# Mutating a nanobody against a bacterial SirA family protein

Target, the SirA family protein: MNTDPEFLLLIKSAGIGDGEPDLGEKLMKAFLSTLLDSKRIPARLVFLSSGVFLTTRGSPVLDLLQQFEQAGSQILSCGTCLEYYQRKDALLIGEPTNMRDTVDAMLSFSRVVTP

Starting nanobody, numbered sequentially along its chain: EVQLVESGGGLVQAGGSLRLFCAASGFTFDDYFMAWLRQAPGKRREWVADIDSDGGALYADSVKDRFTISRDNAKNTVSLQMNSLKPEDTAIYFCARVSFASLGLVVRGSLPGAYWGQGTQVTVSS

Every structure and binding outcome here was computed rather than measured.

## Candidate 1: R108A

R108A was predicted to be roughly affinity-neutral. In the binder's CDR3, R108 had hydrogen-bonded to target Y84 and rested against both Y84 and Y85, whereas alanine hardly reached either ring. A new backbone hydrogen bond from binder D61 to target Q86 may have offset the loss. The starting sequence remained the working design.

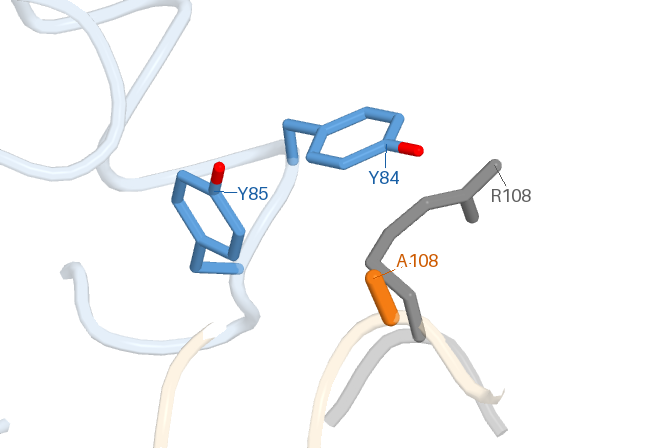
R108A beside target Y84 and Y85, with the old side chain in gray, the new one in orange and target residues in blue. The close-ups each come from a single predicted structure, whose polar contacts are dashed; the text follows the consensus of the predictions, so the two can differ.

## Candidate 2: F100I+R108N

Carrying F100I+R108N, the modeled complex appeared less stable than that of the working design. CDR3 residue F100 had spanned target A14, E25, F53, L54, S59 and P60; isoleucine reached only E25, F53 and P60. Binder N108 still touched target Y84 but lost the hydrogen bond and the Y85 contact, and the salt bridge from framework K64 to target D89 disappeared. Since R108A had been tolerated, losing the broad phenyl ring was the likelier cause, though this was not isolated. Neither mutation was kept.

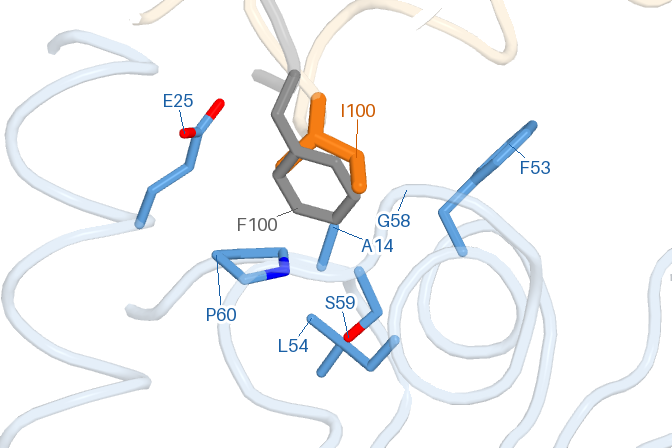
F100I among target residues including E25, F53, L54 and P60.

## Candidate 3: G56Q+V107E

Modeling suggested that G56Q+V107E greatly loosened binding, and the pair was dropped. G56 in CDR2 had only grazed target R57, while V107 in CDR3 had lain against target F53 and Y85. The mutant could not be placed reliably on the target. Burying a carboxylate against aromatic rings was plausibly costly, but replacing the flexible glycine could also have mattered.

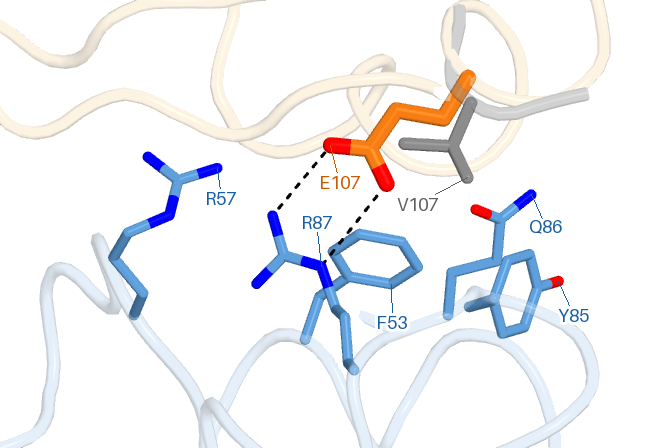
V107E with target F53, R57, Y85, Q86 and R87.

## Candidate 4: F100M+V107L

The prediction for F100M+V107L was reduced affinity. Binder M100 kept target E25, F53 and P60 but lost A14, L54 and S59, while L107 retained valine's partners and added target R87. The backbones of binder M100 and A101 gained hydrogen bonds to target E25, and binder D52 and L58 picked up target G58 and R57, respectively. However, binder K64 lost its salt bridge and R108 left target Y85. The gains apparently did not repay the losses, and the working design stood.

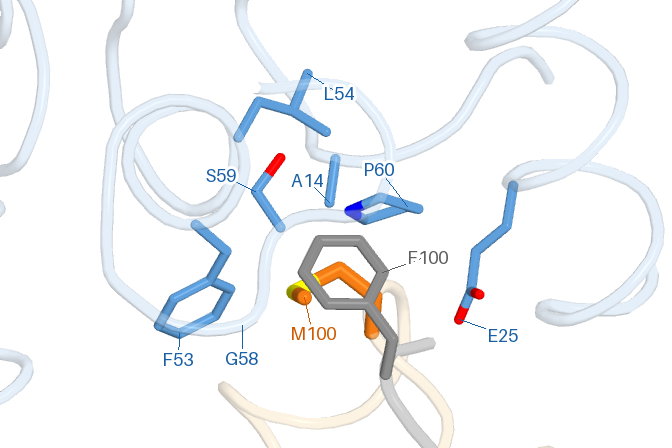
F100M with nearby target residues, including A14, E25, F53 and P60.

## Candidate 5: F100P+V107I

With F100P+V107I, the predicted complex looked far less stable. No dependable binding arrangement emerged, so the new contacts were unknown. Both CDR3 positions had touched target F53. Isoleucine is a mild replacement for valine, whereas proline removes the aromatic ring and constrains the backbone, which may have distorted the loop. Both mutations were discarded.

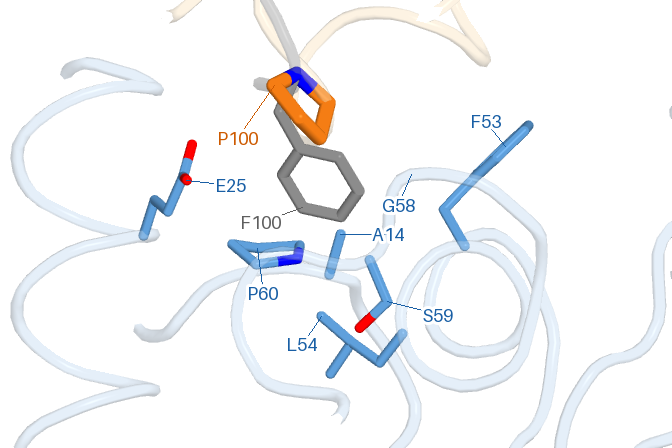
F100P beside target residues including F53, L54, S59 and P60.

## Candidate 6: D50W

The model indicated that D50W loosened binding sharply, and it was not retained. D50 in CDR2 had formed a salt bridge with target R87; with tryptophan, the nanobody's placement became uncertain. A large neutral ring cannot supply that charge pairing, and its bulk may also have crowded the interface.

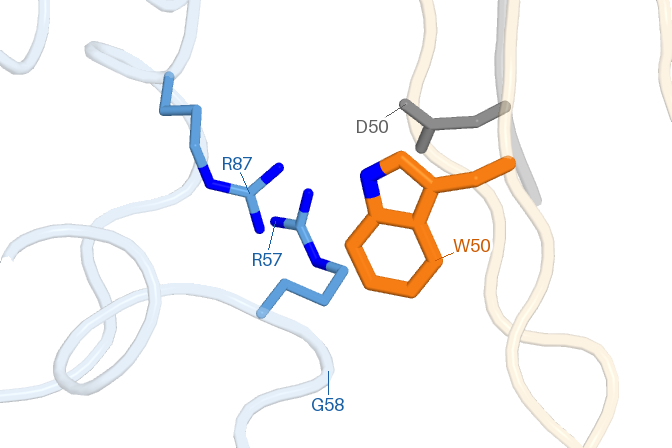
D50W with target R57, G58 and R87.

## Candidate 7: L58N

L58N was computed to be affinity-enhancing. This CDR2 leucine had leaned on target R87 and A90. Asparagine gave up A90, kept R87, and both touched and hydrogen-bonded to target R57. Binder D52 also met target G58, and the backbones of binder A57 and D61 formed hydrogen bonds to target R57 and Q86, respectively. A short amide seemed to suit these arginine-bearing loops better than a hydrocarbon did. L58N entered the working design.

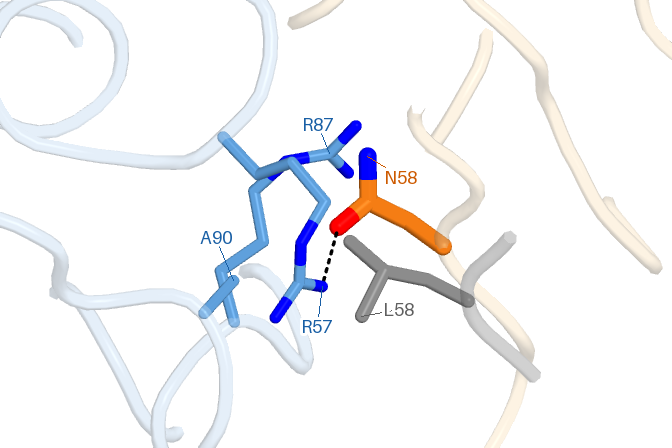
L58N with target R57, R87 and A90.

## Candidate 8: G104M

Carrying G104M, the modeled complex appeared more stable than with L58N alone. Lacking a side chain, this CDR3 glycine had scarcely brushed target F53 and Y85. Methionine settled against both and against target S50, probably filling unused space beside the rings with nonpolar surface. The working design became L58N+G104M.

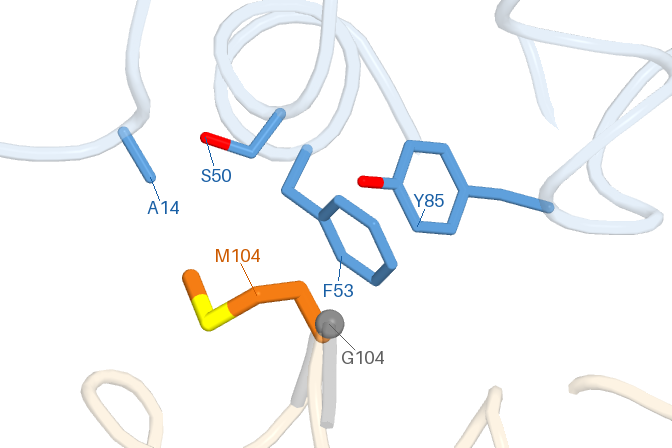
G104M with target A14, S50, F53 and Y85.

## Candidate 9: L103D

Modeling suggested much looser binding for L103D than for the working design. L103 in CDR3 had covered part of target F53, and the aspartate variant had no trustworthy placement. A carboxylate must shed water to sit against a phenyl ring and gains little in return, which could explain the result. Leucine stayed.

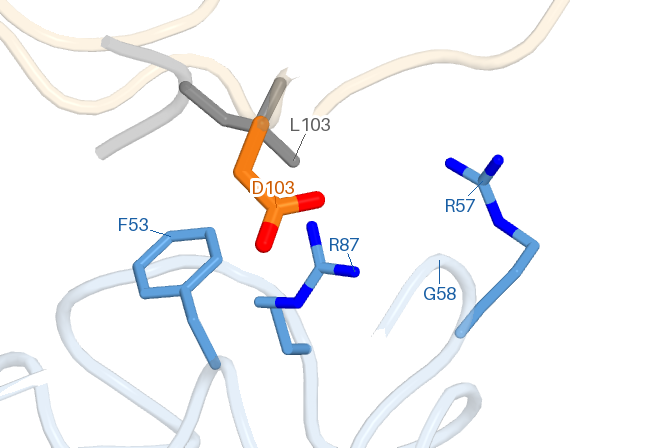
L103D with target F53, R57, G58 and R87.

## Candidate 10: F100Y

F100Y was predicted to be strongly affinity-reducing and was rejected. Binder Y100 kept phenylalanine's contacts with target E25, F53, G58, S59 and P60, lost L54, and added a hydrogen bond to the F53 backbone. These modest changes did not readily explain so large a drop. The site may have had little room for a hydroxyl; in any case, an extra hydrogen bond did not guarantee a better prediction.

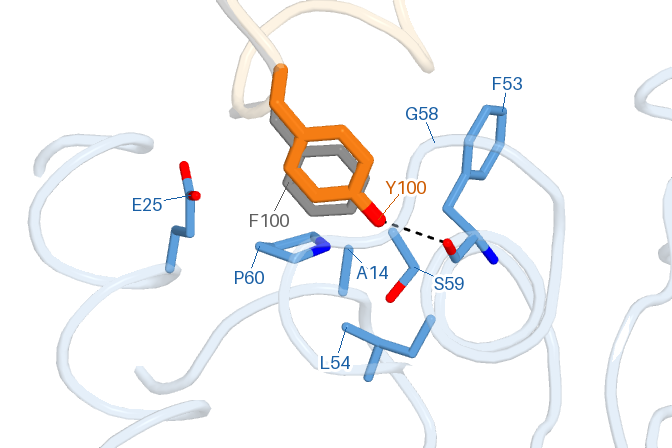
F100Y among target residues including E25, F53, L54 and G58.

## Candidate 11: N58E+L103I

With N58E+L103I, the computed complex appeared far less stable. Binder N58 had hydrogen-bonded to target R57, including its backbone. Glutamate formed a salt bridge there instead and touched target R87 and A90. Binder I103 still met target F53, but binder V107 lost that ring and D61 no longer rested on target Q86. Either the altered hydrogen bonding or isoleucine's different branching could have been responsible. Despite the attractive charge pairing, the candidate was set aside.

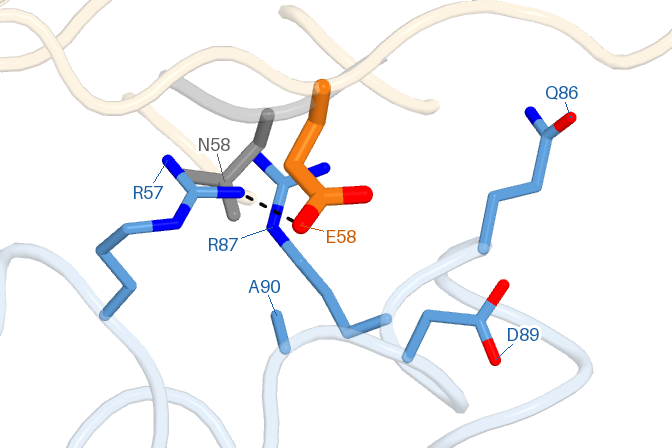
N58E with target R57, Q86, R87, D89 and A90.

## Candidate 12: F100P+V106I

The model pointed to greatly loosened binding for F100P+V106I and could not settle on a bound arrangement. V106 in CDR3 had made no consistent target contact, whereas binder F100 had been broadly engaged around target F53. The resemblance to F100P+V107I cast suspicion on proline, although it was never tested alone. The working design was unchanged.

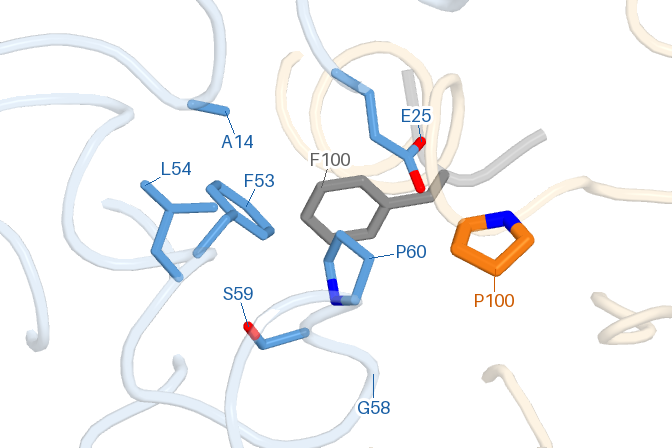
F100P with target residues including E25, F53, G58 and P60.

## Candidate 13: F33E

The prediction for F33E was a large loss of affinity. F33 in CDR1 had lain against target G58, which glutamate hardly touched, and binder N58 lost contact with target R87. Glycine leaves the backbone exposed for a flat ring to cover, so phenylalanine may have helped seat the neighboring CDR2 as well. F33 was retained.

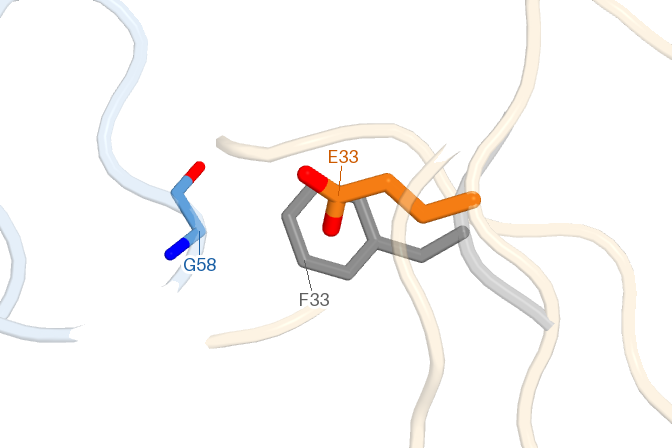
F33E beside target G58.

## Candidate 14: N58Q

Carrying N58Q, the modeled complex seemed less stable. Glutamine still hydrogen-bonded to target R57, but no longer to its backbone, and touched target A90 in place of R87. The salt bridge from binder D50 to target R87 also vanished. Since the two amides differ by one methylene, reach apparently mattered alongside polarity. Asparagine stayed.

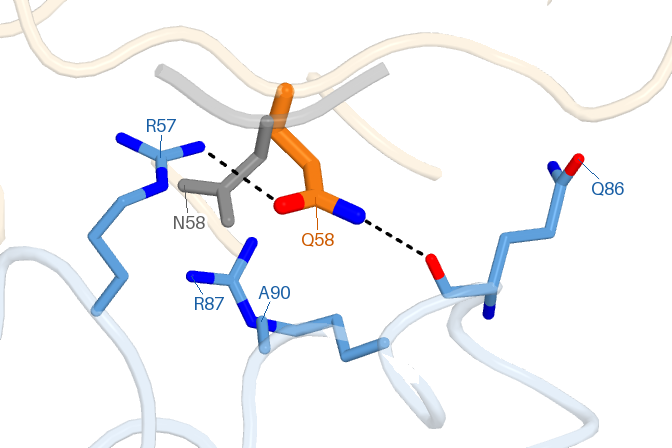
N58Q with target R57, Q86, R87 and A90.

## Candidate 15: D52T+M104P

The modeled complex suggested that D52T+M104P tightened binding relative to the working design. In CDR2, D52 had rested on target G58, which threonine only skimmed. In CDR3, proline kept methionine's contacts with target S50 and F53 but lost Y85. These reduced contacts did not explain the gain. Proline may have stiffened the loop in a useful shape, or removing the aspartate's charge may have helped; their effects were not separated. Both mutations were carried forward.

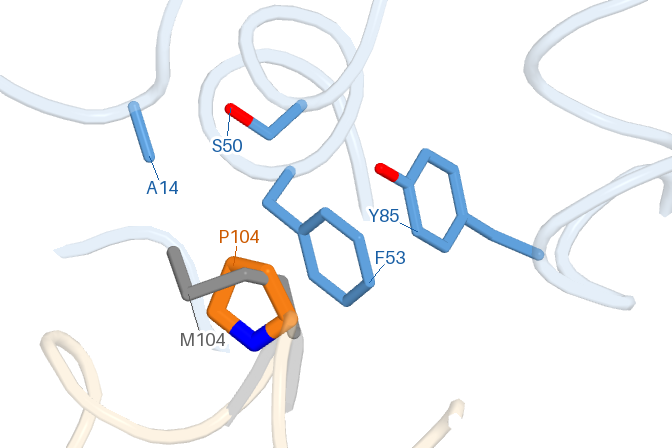
M104P with target A14, S50, F53 and Y85.

## The final design: D52T+L58N+G104P

The best design overall was predicted to bind far better than the starting nanobody, with a confidently modeled interface.

Final sequence: EVQLVESGGGLVQAGGSLRLFCAASGFTFDDYFMAWLRQAPGKRREWVADITSDGGANYADSVKDRFTISRDNAKNTVSLQMNSLKPEDTAIYFCARVSFASLPLVVRGSLPGAYWGQGTQVTVSS

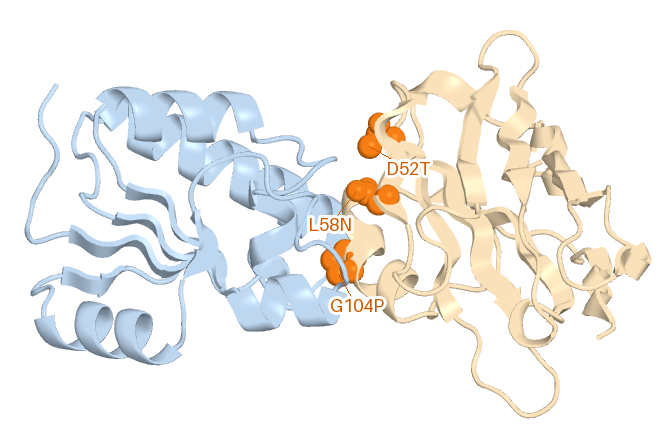
The final complex, with the target in pale blue, the binder in pale orange and the side chains of D52T+L58N+G104P as orange spheres.

## What this target wants from a binder

The predictions favored a nonpolar CDR3 surface around target F53 and Y85. Binder F100 made the broadest contact, supported by L103 and V107, with A101 against target P21. At binder position 104, methionine improved on glycine, and proline did better still when accompanied by D52T. Binder R108 could become alanine with little predicted effect, despite its hydrogen bond.

Along the target's loops, the predictions favored the ring of binder F33 against target G58, the short amide of binder N58 at target R57, and the negative charge of binder D50 opposite target R87. Framework W47 and D61 met target Q86, and K64 paired with target D89, though these positions were never mutated.

The predictions argued against acidic residues at binder positions 33 and 103, tryptophan at 50, the longer glutamine at 58, and even the small step to tyrosine at 100. On the less direct evidence of paired mutations, they also disfavored glutamate at 58 or 107 and isoleucine, methionine or proline at 100.